# Fitting a helical minibinder to an Rrf2 family regulator

A long, largely nonpolar surface bordered by charges poses an awkward chemical problem. A binder has to cover the hydrocarbon without crowding it, while satisfying the carboxylates and backbone groups along the edges. Here that surface belonged to an Rrf2 family transcriptional regulator from unclassified Acidobacteriota, and the binder was a 73-residue minibinder that contacted it with two helices and their connecting loop.

Target sequence, possibly a single domain of the protein: MQLTKGVEYGIEGILYLARRDDGHPAMIRDISRATAIPETFLSKIFQRLATKGLIRSRRGFRGGFRLARPAERITLREIVEALQGPIEFHRCLDHLRARGRQHRCHVKRVFRKVQRKVASILEQTTLEDILQATL

Starting binder sequence: DLFRELSPEDQANFRRFERRGDEFMARARAALEEAGLSEAEREEILGRLMWLVEPVEEALLRYLVRREQRRRQ

In silico complex, binder last:
């Protein structure tokens, strides 16, 4: 549950940045007020996004954050993985241990195909696509 | 609920976006059935896949609600 909150708030925060077209960094305080996300939580989330090159931070008295790339060049996969880590379902395979090695190998191959399809769908969805849902 | 706070137009916009999530889940279910997984295995994996979809939908919903609140103020 806490992991889903991090992604939820991260997407909401980066949507706030994507709405801006004035080129100026947004301060954490302003983003926090607009989103109702606590400043300390938002700061941790945005540091993860900045580390992955999705947003840029600026230090100092007038510091803040802005998108590092246009919204149409930021994929949903990048956002999710920055906040939750690589998309993996290997834990779902742990209960197959008792079913023998051949069955586990077959299921792993198919499951990797599903993971690749999930990653591909997320790769094809951009931050701009999410914004367009507001048209 | 937050959905009820949306204008009729934004409710329709949100529902359209939800269909993208539904399509994703349908494709994932089909792939798991082709793999021959049991129903219990499929439901466990599909549940985890909703953990990827749900936060995106919640973020969009919160965004739309806050926009509507600003319009009313």
């Amino acid at each position: 549950m806490q992991l889903t909150k991090g992604v939820e708030y991260g997407i909401e925060g980066i949507l706030y940045l994507a709405r801006r077209d004035d080129g100026h960094p947004a301060m954490i305080r302003d983003i926090s007020r607009a989103t109702a996300i606590p400043e300390t939580f938002l700061s941790k989330i945005f540091q993860r996004l900045a580390t992955k090159g999705l947003i840029r931070s600026r230090r100092g008295f007038r510091g803040g954050f802005r998108l590092a790339r246009p919204a149409e060049r930021i994929t949903l996969r990048e956002i999710v993985e920055a906040l939750q880590g690589p998309i993996e379902f290997h834990r779902c395979l742990d209960h197959l241990r008792a079913r023998g090695r051949q069955h586990r190998c077959h299921v792993k191959r198919v499951f990797r195909k599903v993971q690749r399809k999930v990653a591909s769908i997320l790769e094809q969805t951009t931050l701009e696509d999410i914004l367009q849902a507001t048209l | 609920d937050l959905f009820r706070e949306l204008s009729p137009e934004d409710q329709a916009n949100f529902r359209r976006f939800e269909r993208r999530g539904d399509e994703f889940m349908a494709r994932a279910r089909a792939a798991l059935e082709e793999a021959g997984l049991s129903e219990a295995e499929r439901e466990e994996i599909l549940g985890r896949l909703m953990w990827l979809v749900e936060p995106v939908e919640e973020a969009l919903l919160r965004y739309l609600v806050r926009r509507e609140q600003r319009r009313r103020q």

Every structure and effect described here came from computational prediction, and none was measured. All mutations were in the binder, and each design was built on, and compared with, the best design so far, initially the starting sequence.

## The acidic patch and the nonpolar floor

The first design, R20E/R62E, was predicted to diminish binding sharply. R20, on binder helix 1, had only grazed target T125 and D129, but R62, on helix 2, had formed salt bridges with target E8 and E12 and a hydrogen bond to the backbone of target T35. The variant could not be placed with confidence. A carboxylate facing two glutamates was an obvious suspect, although this pair could not separate the two charge reversals.

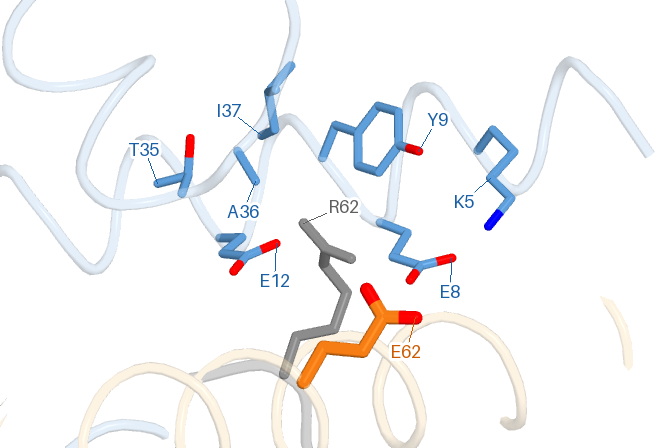
R62E, with the variant laid onto the earlier design's pose near target E8, E12 and T35, showing the old side chain in gray, the new one in orange and target residues in blue. In every panel, a dashed line is a polar contact in that particular model; a bond that most other predictions lack is treated as absent in the text.

V56Y was computed to be highly unfavorable. The valine, in the middle of helix 2, had rested against target I11 and L76, and with tyrosine no reliable complex emerged. The space probably suited a compact aliphatic group and could not accommodate a phenol ring.

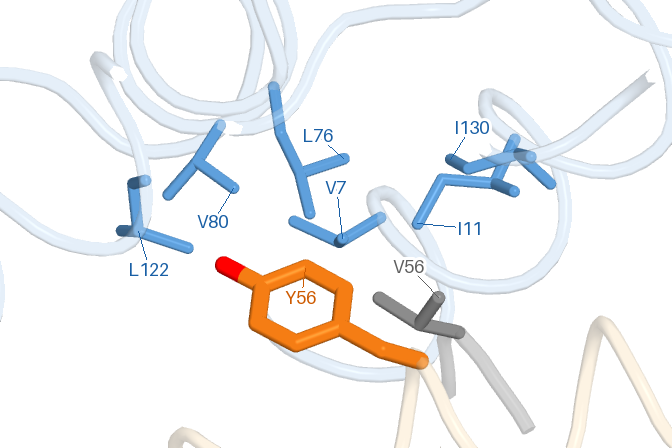
V56Y among target V7, I11, L76 and V80.

## The two ends of the interface

N13D/F17M, on helix 1, was predicted to be strongly deleterious. N13 had packed against target A133 and hydrogen-bonded to the backbone of target L135, while F17 had covered target I130 and A133. The new binding mode was uncertain. Aspartate lacks the amide's hydrogen-bond donor and methionine lacks the ring's broad face, so either change could have been responsible.

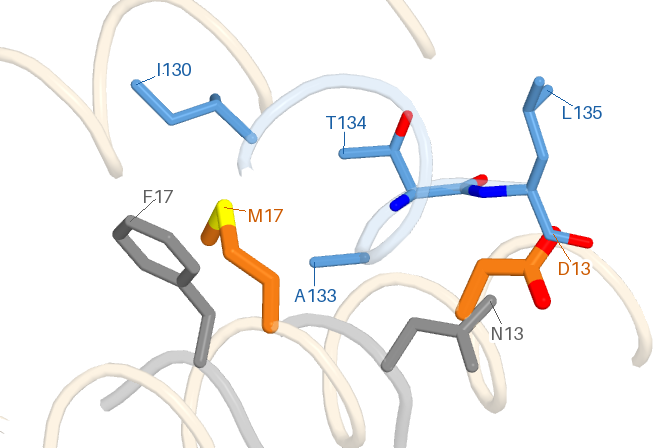
N13D and F17M beside target I130, A133, T134 and L135.

The calculation found R48V unfavorable. This helix 2 arginine had lain against target F89 and C92, and the valine variant had no well-defined position on the target. Valine has less reach and a lower helix propensity, either of which might have mattered.

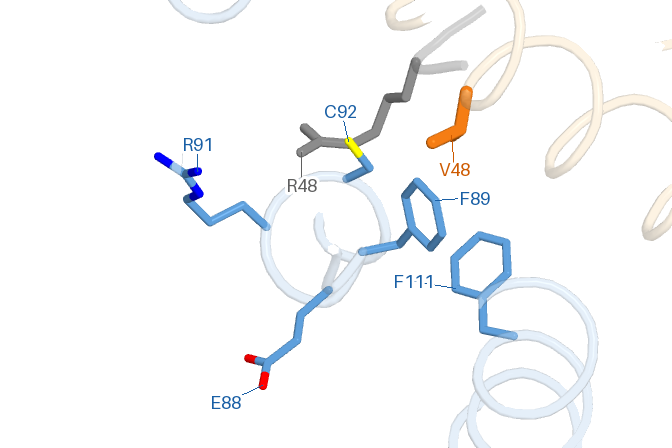
R48V near target E88, F89 and C92.

In the connecting loop, L37D was predicted to diminish binding. The leucine had touched target V107, and its replacement left the docking unresolved. A carboxylate beside valine would give up hydration without finding a polar partner, a plausible source of the penalty.

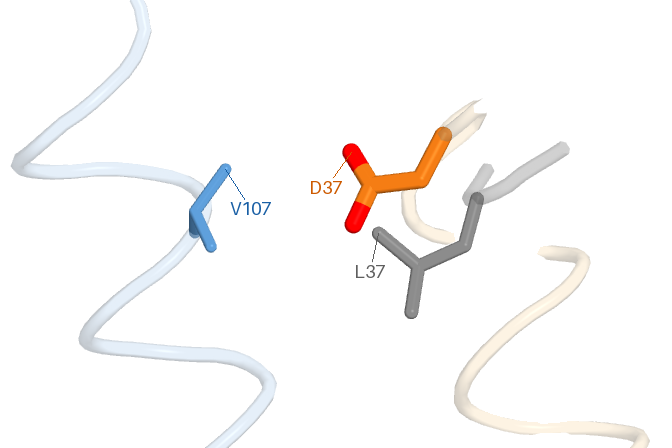
L37D opposite target V107.

L60Y was also predicted to be deleterious. L60, on helix 2, had packed against target A133, whereas the tyrosine variant yielded no trustworthy arrangement. Leucine's particular shape may have fitted this corner better than a long, rigid ring.

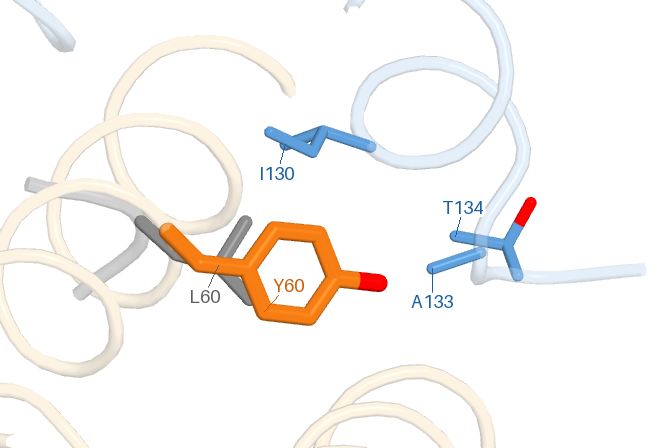
L60Y beside target I130, A133 and T134.

## Helix 2 against the target's first helix

A59G was predicted to boost binding substantially. The alanine methyl had pressed against target E8, I11 and E12, which glycine only brushed. Elsewhere, binder R62 gained contact with target Y9, binder Y63 with target Y16, and binder E44 with target H95. Binder N13 lost its hydrogen bond to target L135, and binder I45 its contact with target C92.

Glycine normally destabilizes a helix, but removing the methyl may have let the two helices settle together more comfortably. A59G was carried forward as the best design so far.

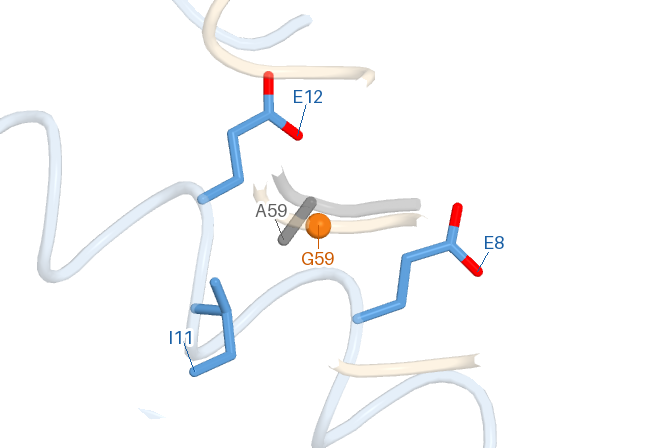
A59G facing target E8, I11 and E12.

## The flanks of helix 1

E9M was predicted to be neutral and was not kept. Glutamate and methionine both made only glancing contact with target L135, so the added hydrophobicity apparently had little to cover.

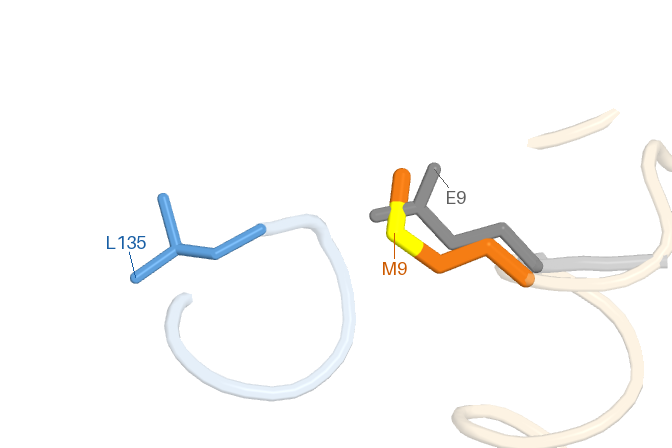
E9M near target L135.

The computed effect of E9A/L32A was likewise negligible. Binder position 9 lost its faint contact with target L135, position 32 no longer reached target V114, and binder E44 left target H95. These contacts appeared dispensable, at least in combination, and the A59G design remained the reference.

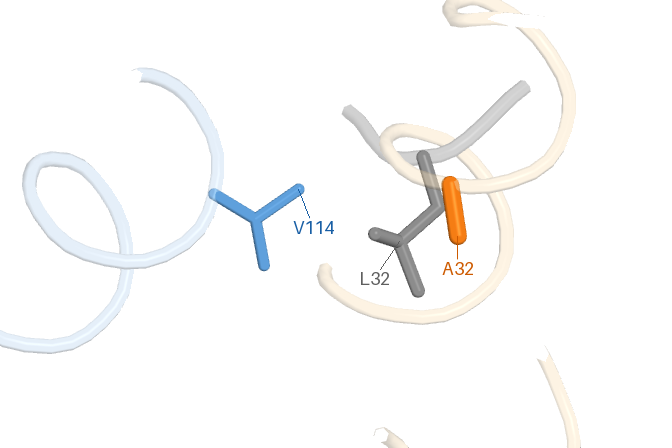
L32A opposite target V114.

## The rim at target T35

R66I, toward the end of helix 2, was computed to be very unfavorable. Arginine had both packed against target T35 and hydrogen-bonded to its backbone, while isoleucine kept only the packing. Binder R70 also lost its hydrogen bond to the backbone of target A34, and binder L60 and Y63 lost contact with target A133 and T134, respectively.

New contacts from binder W51 to target L3 and binder R67 to target T134 did not compensate. The rim seemed to need a donor, perhaps to hold this end of the helix in place.

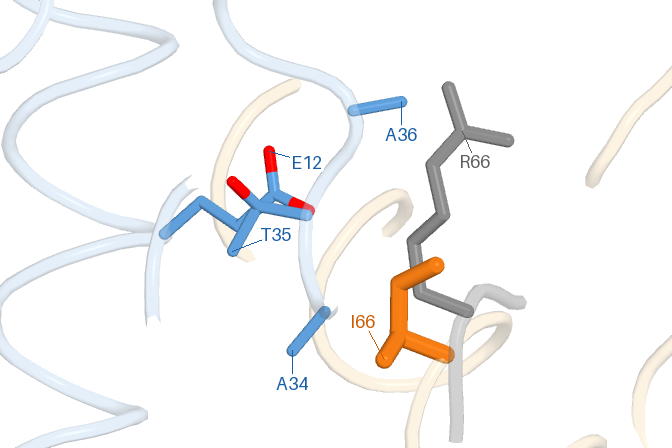
R66I beside target A34, T35 and A36.

## The hairpin turn and the central packing

A31V/E41Q was predicted to be beneficial. On helix 1, V31 kept the alanine's contact with target K117 and added target V114. Early in helix 2, Q41 still packed against target L93 but lacked the glutamate's hydrogen bond to target H103. Binder L60 gained target L15, and binder R48 lost target F89.

Extra nonpolar coverage and the removal of a charge beside a leucine were both reasonable explanations, but neither was tested alone. Both mutations joined A59G in the best design so far.

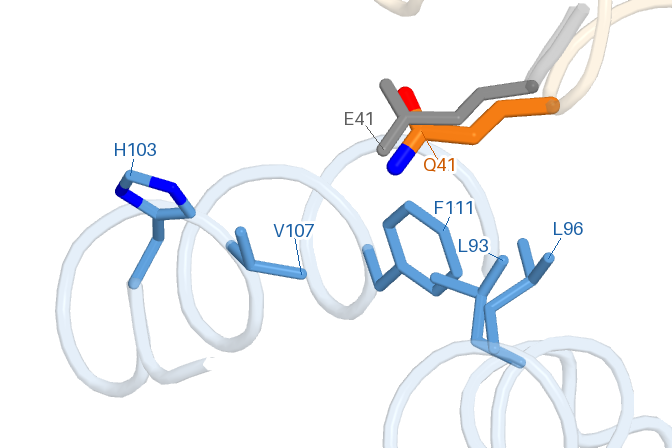
E41Q near target L93, H103 and F111.

The helix 2 pair L52V/L60I was predicted to diminish binding. Position 52 kept target V80 but lost target I87, and position 60 exchanged target L15 and A133 for target I130. On binder helix 1, F17 lost target A133 and R20 lost a salt bridge it had by then formed with target D129.

There were gains, including a backbone hydrogen bond from binder W51 to target Q84. Still, two β-branched residues may have fitted the helix and its neighbors less well than the leucines, with the share of each unknown.

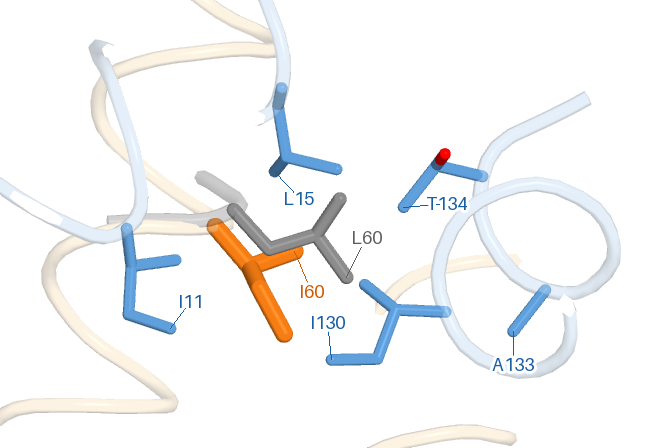
L60I among target L15, I130 and A133.

P55A was computed to be favorable. Proline had touched target T4, V7 and E8, while alanine touched only V7 of these. Binder L52 traded target I87 for target V7, and binder R62 regained a salt bridge to target E8.

Proline lacks a backbone NH and tends to distort a helix, so alanine may have given helix 2 a better geometry despite touching less. P55A was added to the best design so far.

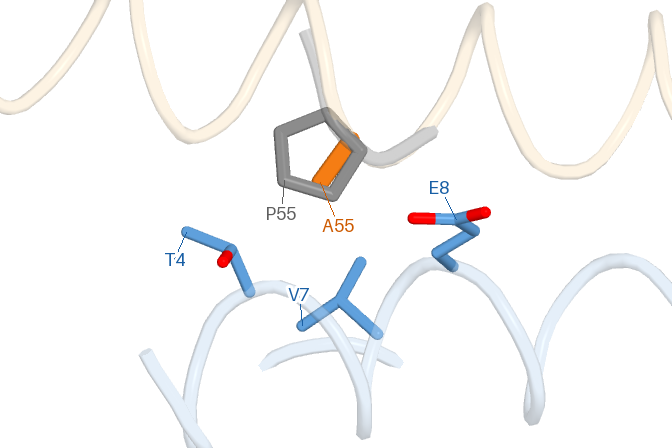
P55A facing target T4, V7 and E8.

## Along the edges of the site

R48M/L64Y, both on helix 2, was predicted to be deleterious. Arginine had by now only skimmed target L3 and E88, and methionine packed against target F89. Y64 kept the leucine's contact with target T134 and added packing and a hydrogen bond to the backbone of target A133.

However, binder L60 lost both target L15 and A133. The tyrosine may have displaced it, although the methionine could not be excluded as a cause. Better local contacts did not add up to a better predicted interface.

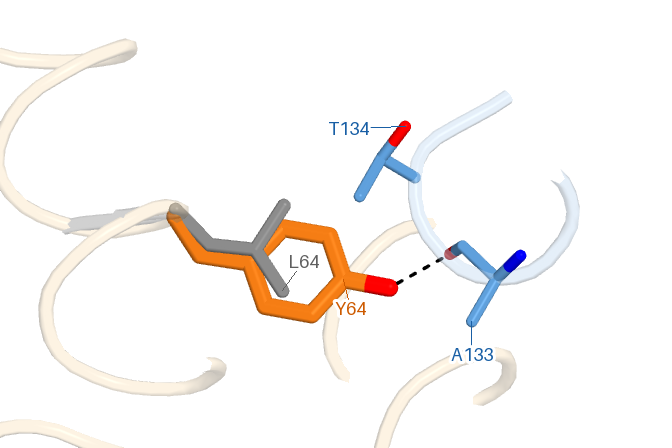
L64Y beside target A133 and T134.

R20H left predicted binding essentially unchanged and was not retained. The helix 1 arginine had hydrogen-bonded to target T125 and formed a salt bridge with target D129, whereas histidine made no persistent contact. Those interactions may have been worth little in competition with water.

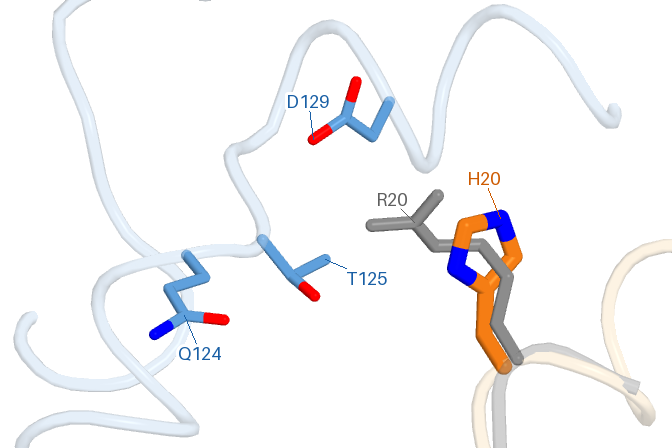
R20H near target Q124, T125 and D129.

## The polar face of helix 2

R62E, now on its own, was computed to be unfavorable. The arginine had packed against target E8, Y9 and E12, paired with both glutamates and bonded to the backbone of target T35. Glutamate kept only the packing on target E12 and brought like charges together. Binder R66 also lost its hydrogen bond to target T35, and binder W51 lost target T4.

This supported electrostatic repulsion as part of the first design's penalty, although the different backgrounds prevented a direct comparison of size.

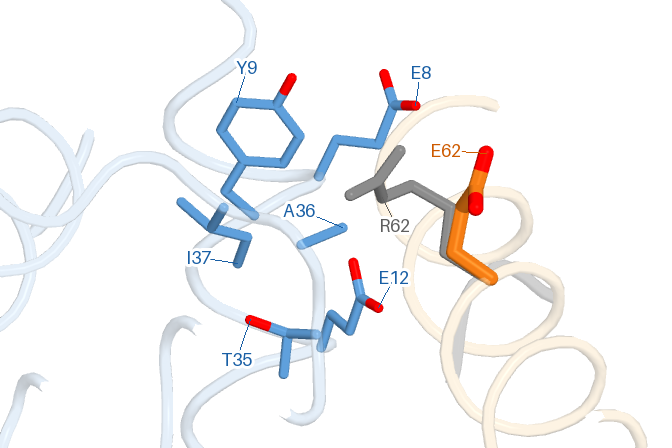
R62E facing target E8, Y9, E12 and T35.

Y63R was predicted to diminish binding severely. Tyrosine had spanned target L15, Y16, R19 and T134, and of these arginine reached only L15. Binder R70 again lost its hydrogen bond to target A34. A flexible cation was probably a poor substitute for a broad ring, particularly beside the positive charge of target R19.

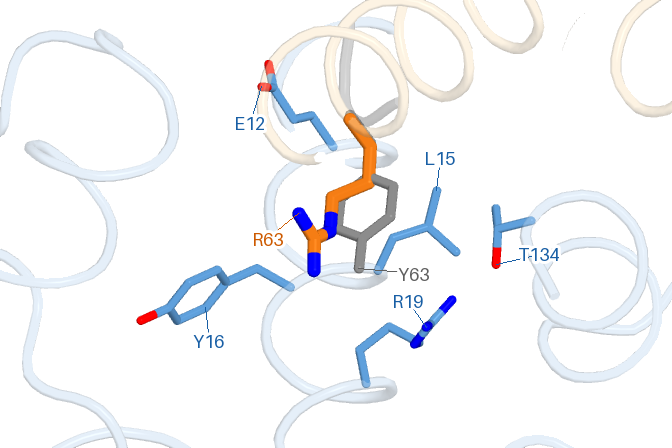
Y63R among target L15, Y16, R19 and T134.

## The N-terminal half of helix 2

Q41S was predicted to be neutral and was not adopted. Glutamine had packed against target L93 and F111, while serine scarcely reached the latter. The long side chain therefore seemed unnecessary here.

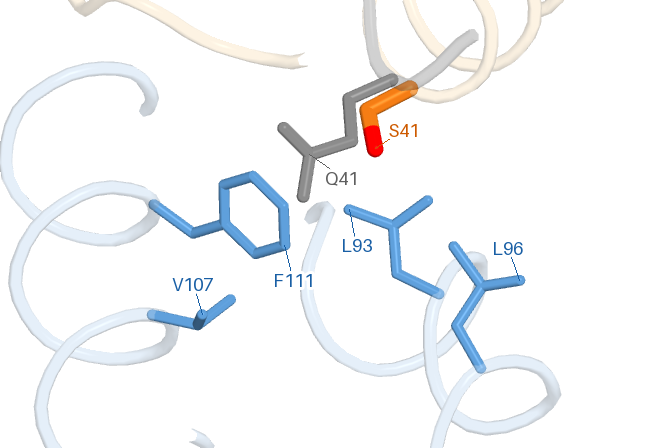
Q41S near target L93 and F111.

W51E made no appreciable computed difference and was also left out. Tryptophan had rested on target T4, which glutamate only grazed. Despite its size, the indole appeared to contribute little at this margin.

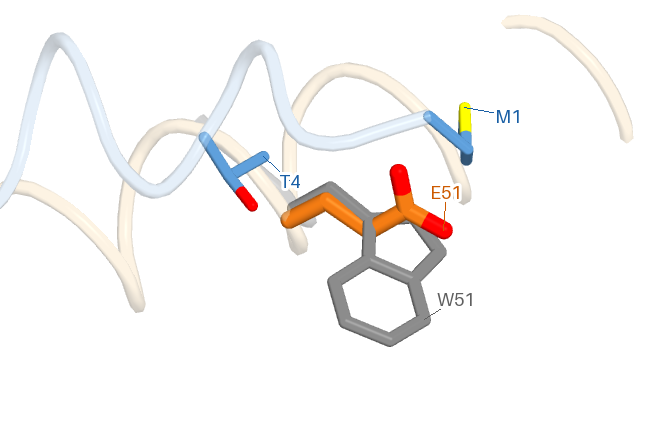
W51E beside target M1 and T4.

## What the target asks of a binder

The best design overall carried A31V/E41Q/P55A/A59G. It had a confidently modelled interface and was predicted to bind far better than the starting design.

Final binder sequence: DLFRELSPEDQANFRRFERRGDEFMARARAVLEEAGLSEAQREEILGRLMWLVEAVEEGLLRYLVRREQRRRQ

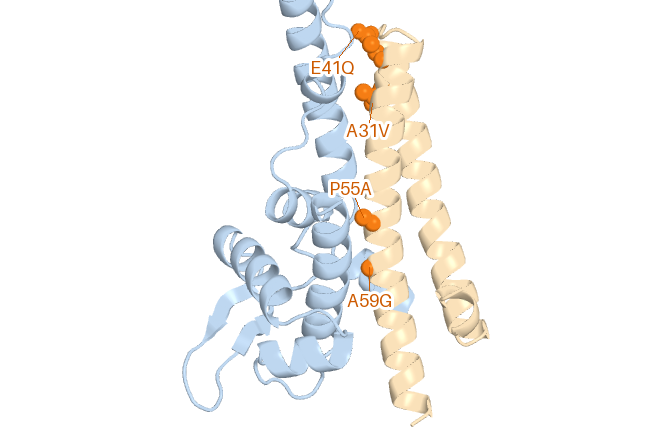
The whole final complex, with the target in pale blue, the binder in pale orange and the side chains that differ from the start as orange spheres.

The predictions favored a compact helix 2 surface against target V7, E8, I11 and E12, with glycine at binder position 59, alanine over proline at 55, and valine over tyrosine at 56. Beside this, they favored binder R62 facing the two target glutamates, the ring of binder Y63 across target L15 and Y16, and binder R66 as a donor to the backbone of target T35.

Nonpolar contacts filled out the modelled interface. Binder L37 was preferred to aspartate and L60 to tyrosine, while binder F24, I45 and L49 covered the target's F89, F111 and V118 region but were never varied. Evidence for keeping binder N13, F17, L52 and L64, and for adopting V31 and Q41, came only from paired mutations. Binder positions 9, 20, 32, 41 and 51 tolerated the neutral replacements described above.

The predictions argued against aromatic bulk at binder positions 56 and 60, negative charge at 37 and 62, valine at 48, arginine at 63, and a purely aliphatic side chain at 66. Overall, they favored small residues where the helices met most closely, flanked by side chains matched to the target's charges and backbone.